The target is the PRD domain of the anthrax toxin expression trans-acting positive regulator from Bacillus anthracis.

Target sequence: PFPYINKQNITDLINKMEKILNVQMYTYSKHKLCVLFAITISRLLSGNTIDNVSGLILVNKNDDHYKTVASITSELQNSFGVTLHETEISFLALALLLSLGNSITT

Starting antibody Fv, with heavy and light chains each numbered sequentially: VH: QVQLVQSGAEVKKPGASVKVSCKASGYDFTSGFINWMRQAPGQGLEWMGWIIPYYGTTTYADKFQGRVTFTLDTSISTAYMELSRLRSDDTAVYYCARLPNGTPRKDAGKWGQGTLVTVSS VL: DVVMTQSPLSLPVTLGQPASISCRSSQSLLSLGGISFLHWYLQKPGQSPQLLIYLVSRRYWGVPDRFSGSGSGTDFTLKISRVEAEDVGVYYCMQNLNGPRTFGQGTKLEIK

Here is the predicted structure of the unmutated complex.
Amino acid sequence: PFPYINKQNITDLINKMEKILNVQMYTYSKHKLCVLFAITISRLLSGNTIDNVSGLILVNKNDDHYKTVASITSELQNSFGVTLHETEISFLALALLLSLGNSITT
Amino acid sequence: QVQLVQSGAEVKKPGASVKVSCKASGYDFTSGFINWMRQAPGQGLEWMGWIIPYYGTTTYADKFQGRVTFTLDTSISTAYMELSRLRSDDTAVYYCARLPNGTPRKDAGKWGQGTLVTVSS
Amino acid sequence: DVVMTQSPLSLPVTLGQPASISCRSSQSLLSLGGISFLHWYLQKPGQSPQLLIYLVSRRYWGVPDRFSGSGSGTDFTLKISRVEAEDVGVYYCMQNLNGPRTFGQGTKLEIK
Repeated sequence: PFPYINKQNITDLINKMEKILNVQMYTYSKHKLCVLFAITISRLLSGNTIDNVSGLILVNKNDDHYKTVASITSELQNSFGVTLHETEISFLALALLLSLGNSITT
Repeated sequence: QVQLVQSGAEVKKPGASVKVSCKASGYDFTSGFINWMRQAPGQGLEWMGWIIPYYGTTTYADKFQGRVTFTLDTSISTAYMELSRLRSDDTAVYYCARLPNGTPRKDAGKWGQGTLVTVSS
Repeated sequence: DVVMTQSPLSLPVTLGQPASISCRSSQSLLSLGGISFLHWYLQKPGQSPQLLIYLVSRRYWGVPDRFSGSGSGTDFTLKISRVEAEDVGVYYCMQNLNGPRTFGQGTKLEIK
């Protein structure tokens, strides 16, 4: 599905976020998160950013999950040649939060 | 076993600064957040902010923004909190701690023993 | 910031009897991921706080099963089924939804 995107680099970033938050996710949840990251990177490489006048921010900048994604943003941008704006970081933070919810509820 | 060992009690005059250390052992220092709290005599707990040792990223509670600085020395697994322009109402026990964010990968409940900072003229 | 309100603030209890402590938040602690970011701490006299319950109802390592937590949304409860002498201290709820951590005022549990 994404032959020009190195999945190991995404997996490494997800493992870093687990370490930063000091949490544990199920392998299935990490796989789904990896796919969401790959989709986001593919969109950014195609120039298709999430751009909204209202600025739909579901996970605010002060949230632990937002800060965690923000912490690895430079590495993600450098690894894939993309630029992440606040709305993209918020979207990935939501994805991270949902992945953690799946790990806790089961 | 996870431990957070803090520096000893300090007595300071108003206007001075204090720097409290928090030495971590028994886990990977780059794992998790280090949070800072304080507790004035006879009072409850107040969060001051956190630092992410993995990247050195900080967040400060609004009340302390501009007066507090968190730093690290990763070579000795130690976090520092510096509070400047001290006032008498900064007299408190200061704590570093690991706080839960979800199902913990490592022991995430550990607090330092506390450091009493007394500010008097 | 999210305000955490505990009741009662003082809780005298007879040894062996149950105790219940309420914590209410000024806004829902339920995240979009279905996690409620509410935790309970005990600060014994002369000690630093220790974690008892995380994520509403999960007992931390080494915490006896006489401690239980429950609740959702804005209303949370810590219960001790049978109070022992070692349970004396000040109990705090704490939330960490959306970044800043805030603590309740504390509930002082003492044996009468």

All structures and outcomes here are computed predictions, not laboratory measurements.

The first mutant combines heavy I52->Q and heavy G102->I. Heavy I52 rests against target I20, while heavy G102 only grazes target V23 and I104. The predicted binding verdict is an improvement, and this mutant becomes the reference, the design on which further mutations are made. Heavy Q52 keeps the contact with target I20 and adds a hydrogen bond to its backbone. Heavy I102 packs against target H65, L100 and I104, probably filling space that glycine leaves empty. Either mutation could account for the gain.

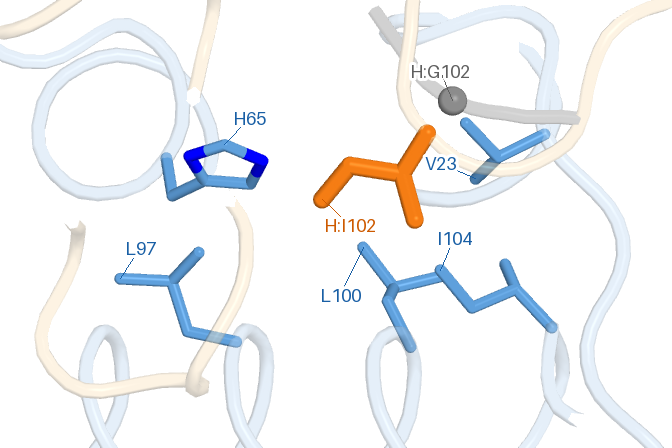
Heavy G102->I, with the old residue in gray, the new one in orange, and target V23, H65, L97, L100 and I104 in blue. Dashes in these pictures mark polar contacts in a single prediction; the discussion ignores those that don't recur across predictions.

Heavy Y55->H is paired with light G99->L. Heavy Y55 lies against target I20, S71 and I72, and light G99 shares a backbone hydrogen bond with target N62. The pair is predicted to leave the antibody binding far less tightly, so the reference stays. No reliable pose emerges. The smaller, more polar histidine may cover the tyrosine's patch poorly, but the leucine could also contribute.

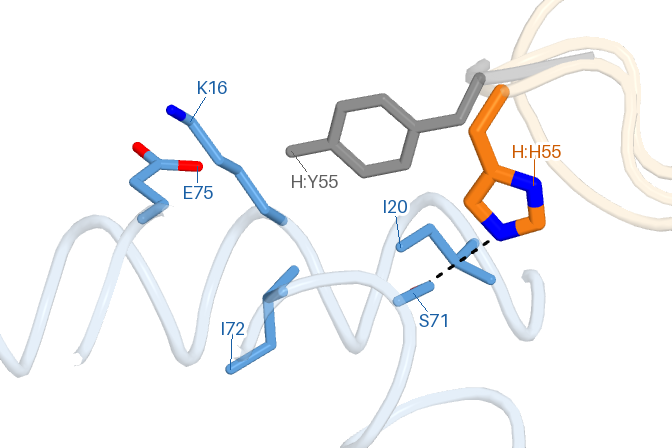
Heavy Y55->H beside target K16, I20, S71, I72 and E75.

Next come heavy I102->F and light R58->K. Heavy I102 touches target H65, L100 and I104, while light R58 leans on target I104 and hydrogen-bonds to its backbone. Modelled binding after these mutations is sharply reduced, and neither is kept. Heavy F102 reaches target L97 and G101 as well, but light K58 hardly meets target I104, and heavy T103 loses its bond to the backbone of target Q24. The bulky ring may displace its own loop, and the shorter lysine may lack arginine's reach.

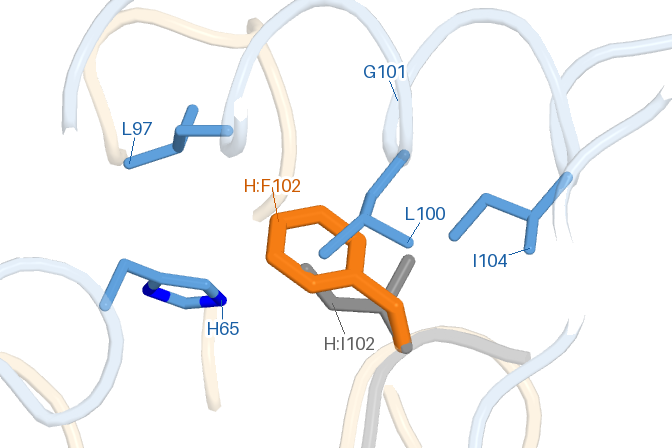
Heavy I102->F among target H65, L97, L100, G101 and I104.

Light S31->L and light G99->L replace a serine that skims target L97 and the glycine bonded to target N62. In the computed complex this is a strongly affinity-reducing change, and it is discarded. Light L31 packs against target L97, and light L99 keeps the backbone bond while touching target N62 and K67. However, heavy S31 and Q52 lose their bonds to the backbone of target K19 and I20, and heavy F33 leaves target D64. Added bulk on the light chain may lever the heavy chain out of position.

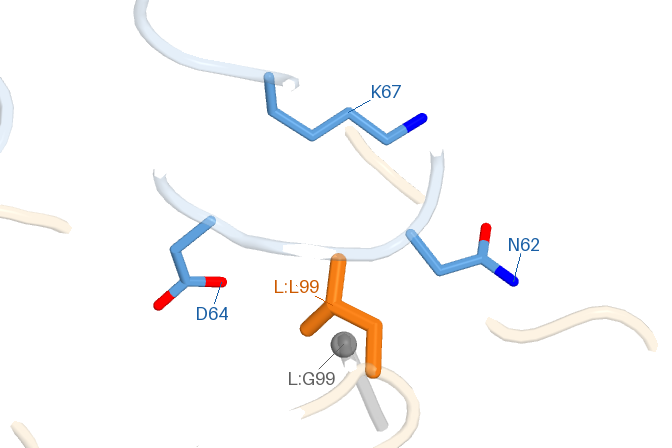
Light G99->L with target N62, D64 and K67.

Heavy F33->N comes with heavy Q52->V. Heavy F33 sits on target L21 and D64, and heavy Q52 touches and hydrogen-bonds to target I20. Carrying both, the antibody is predicted to be severely impaired in binding relative to the reference, which stands. The complex cannot be placed with confidence. Asparagine lacks the ring's broad nonpolar surface and valine cannot make glutamine's hydrogen bond, so either loss may matter.

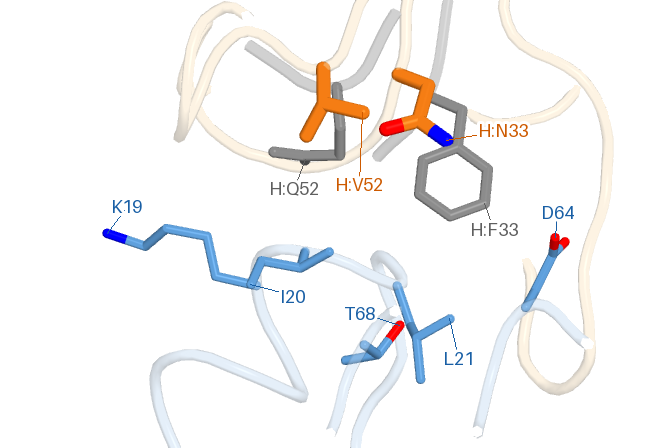
Heavy F33->N and heavy Q52->V near target K19, I20, L21, D64 and T68.

Another mutant carries heavy N101->T and light N96->R. Heavy N101 bonds to the backbone of target L21 and N22 and touches target V23, whereas light N96 has no consistent target partner. This antibody is expected to engage the target slightly more tightly than the reference does, and takes its place. Heavy T101 keeps the bond to target N22 and packs against target N22 and V23. Light R96 forms a salt bridge with target D64, which also pairs with light R101. The extra charge pairing plausibly helps, perhaps offset by the lost bond between light G99 and target N62.

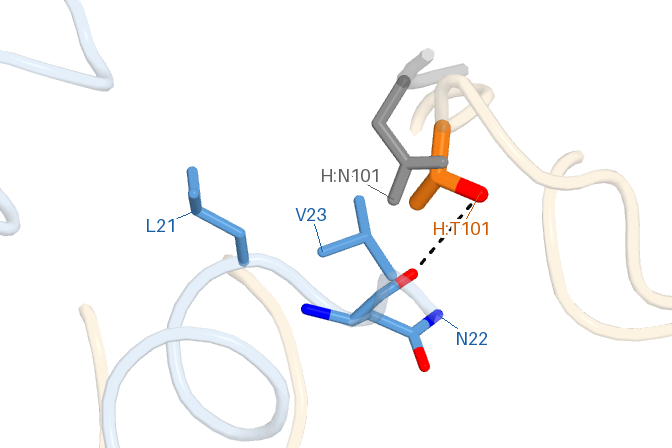
Heavy N101->T alongside target L21, N22 and V23.

Heavy L99->G is combined with light I35->F. Heavy L99 makes no lasting target contact, and light I35 touches target G101 and I104. The computed verdict on binding is a slight improvement, making this the new reference. Light F35 extends to target L97, suggesting that a flat ring suits this nonpolar helix face. Heavy G99 has no steady contact either, but could act through loop shape. Elsewhere, heavy W50 gains a hydrogen bond to target D64.

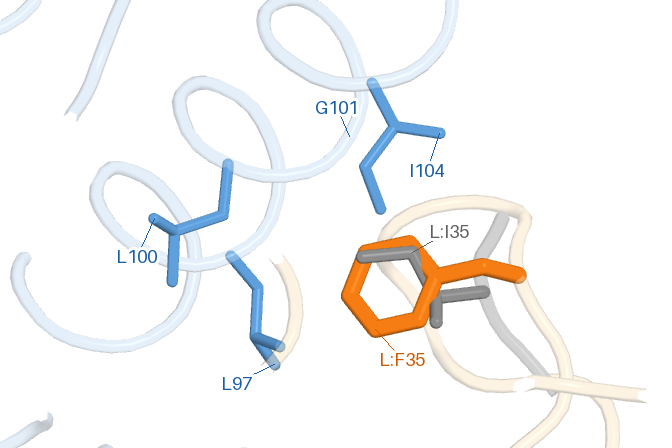
Light I35->F facing target L97, L100, G101 and I104.

Heavy G32->T and heavy T101->Y alter two residues that hydrogen-bond to the target backbone, the glycine at K19 and I20 and the threonine at N22. By prediction, they leave the antibody bound far more loosely, and both are dropped. There is no dependable pose to inspect. A side chain at heavy 32 may obstruct the close backbone approach, or tyrosine may be too large for heavy 101.

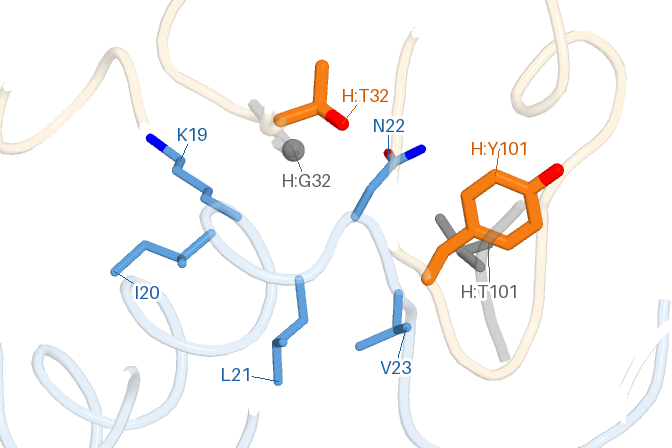
Heavy G32->T and heavy T101->Y along target K19, I20, L21, N22 and V23.

Heavy R105->N is tried with light R58->K. Heavy R105 touches and hydrogen-bonds to target N22, and light R58 rests on target I104. Predicted binding afterward is essentially unchanged, so the reference is retained. Heavy N105 still bonds to target N22, and light K58 finds the backbone of target T105. Both sites seem to accept another polar residue. This also points toward heavy I102->F as the trouble in the earlier mutant with light R58->K, although the background differs.

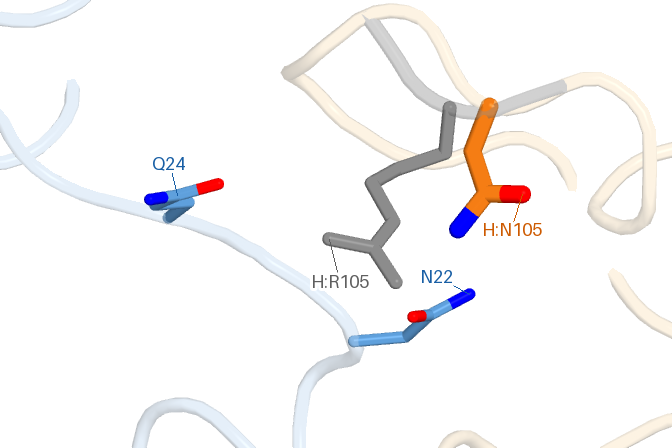
Heavy R105->N next to target N22 and Q24.

Heavy Y54->W is joined by light F35->I. Heavy Y54 lies across target K16, K19 and I20, while light F35 covers target L97, G101 and I104. For the modelled complex, this change greatly reduces affinity and is not adopted. The pose is uncertain. Tryptophan may be too bulky for the tyrosine's site. Isoleucine at light 35 serves in earlier references, but those have leucine at heavy 99, so its return need not be harmless.

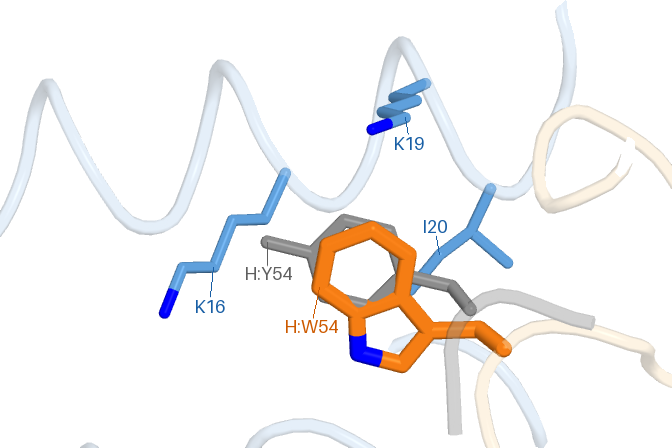
Heavy Y54->W with target K16, K19 and I20.

Heavy Q52->I and light F35->I restore two starting residues, replacing the glutamine bonded to target I20 and the ring on target L97, G101 and I104. With these, the antibody is heavily impaired in computed binding, and the reference holds. No trustworthy pose is found, so contacts cannot explain the drop. Both isoleucines sit at the starting interface, which suggests that their fit depends on the other mutations now present.

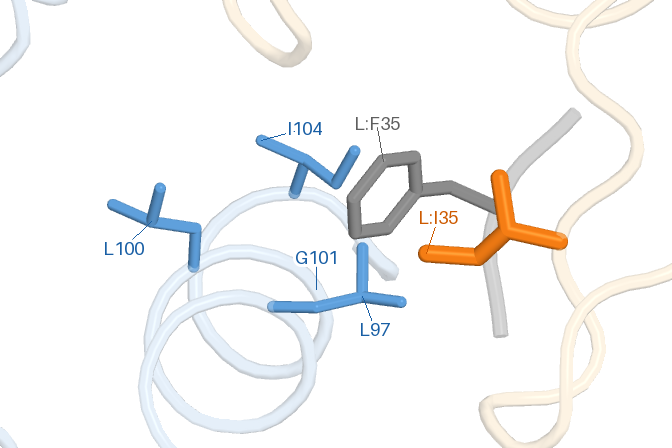
Light F35->I beside target L97, L100, G101 and I104.

Heavy Q52->F and light F35->Y put an aromatic ring at the contact with target I20 and add a hydroxyl at the contact with target L97, G101 and I104. This mutant is predicted to engage the target far less tightly than the reference does, and is set aside. Its placement is unreliable. Phenylalanine cannot supply glutamine's hydrogen bond, and the tyrosine hydroxyl may be costly to bury against a nonpolar surface.

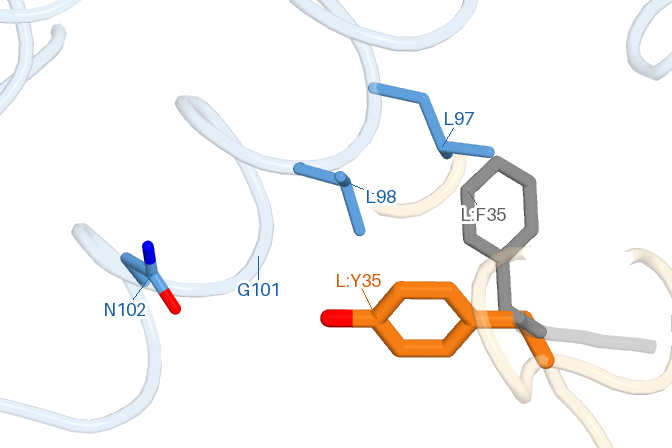
Light F35->Y near target L97, L98, G101 and N102, with the reference laid onto the new pose.

Heavy Q52->K and light F35->I again change the partners of target I20 and of target L97, G101 and I104. The predicted verdict is much worse binding, which leaves the reference in place. No convincing pose results. Lysine may bring an unpaired charge up to target I20. Every replacement of heavy Q52 fares badly, consistent with a role for its amide, but each comes with a second mutation.

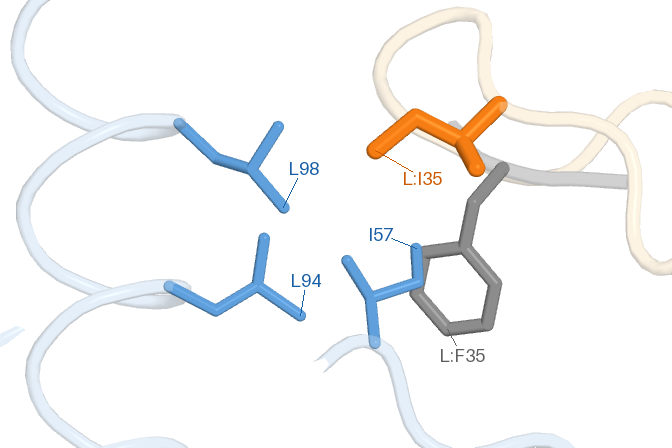
Light F35->I near target I57, L94 and L98, with the reference overlaid on the new pose.

Heavy Y55->F accompanies heavy T101->I. Heavy Y55 contacts target I20, S71 and I72 and hydrogen-bonds to target E75, while heavy T101 bonds to the backbone of target N22. The mutations are expected to leave the antibody binding much more weakly, and are not carried forward. The binding geometry is unresolved. Each removes a hydroxyl, so lost hydrogen bonding at one or both sites is a likely cause.

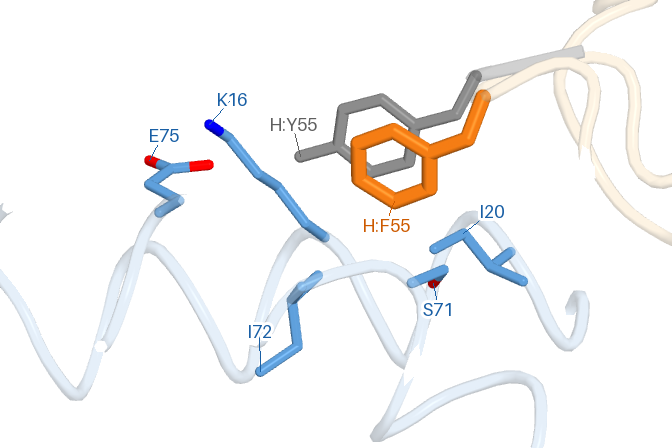
Heavy Y55->F among target K16, I20, S71, I72 and E75.

Heavy S31->Q and heavy G32->M enlarge two neighbors. Heavy S31 bonds to target N22 and the backbone of target K19, and heavy G32 pairs backbone to backbone with target K19 and I20. Computed binding after the change is greatly reduced, and the reference stays. The antibody adopts a different pose, with heavy Q31 at target T49, T83 and H85 and heavy M32 on target V82. The longer side chains probably do not fit the original close approach.

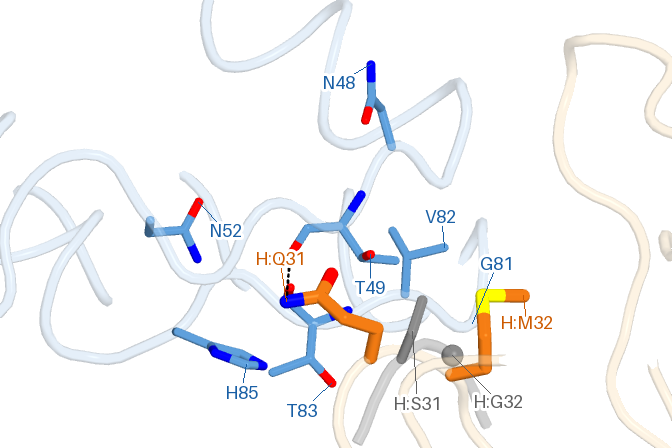
Heavy S31->Q and heavy G32->M near target T49, V82, T83 and H85, with the reference laid onto the new pose.

The best design overall carries heavy I52->Q, L99->G, N101->T and G102->I, together with light I35->F and N96->R. It is predicted to bind far better than the starting antibody, and its interface is modelled with confidence.

Final sequence: VH: QVQLVQSGAEVKKPGASVKVSCKASGYDFTSGFINWMRQAPGQGLEWMGWIQPYYGTTTYADKFQGRVTFTLDTSISTAYMELSRLRSDDTAVYYCARGPTITPRKDAGKWGQGTLVTVSS VL: DVVMTQSPLSLPVTLGQPASISCRSSQSLLSLGGFSFLHWYLQKPGQSPQLLIYLVSRRYWGVPDRFSGSGSGTDFTLKISRVEAEDVGVYYCMQRLNGPRTFGQGTKLEIK

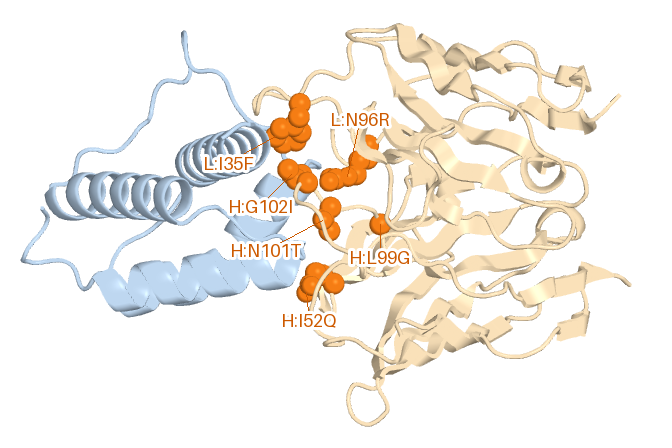
The whole final complex, with the target in pale blue, the antibody in pale orange and side chains that differ from the start as orange spheres.

The predictions favor a binder that hydrogen-bonds closely to the target backbone from K19 to Q24. That means small residues at heavy 31 and 32, glutamine at heavy 52, and compact polar residues such as threonine at heavy 101 and 103. Heavy F33, Y54 and Y55 supply aromatic packing around target I20 and L21, with heavy Y55 also bonding to target E75. The target's nonpolar face from L97 to I104 is best matched by heavy I102 and light F35, and target D64 by arginines at light 96 and 101. Heavy 105 and light 58 appear more tolerant.

Because the mutations come in pairs, these individual preferences remain inferences. The predictions argue against added bulk at heavy 31, 32, 54 and 101 or light 31 and 99, against a ring at heavy 102, and against giving up the ring at heavy 33 or the hydrogen-bonding groups at heavy 52, 55 and 101. Extra packing does not seem to pay when it disturbs the bonds to the target backbone.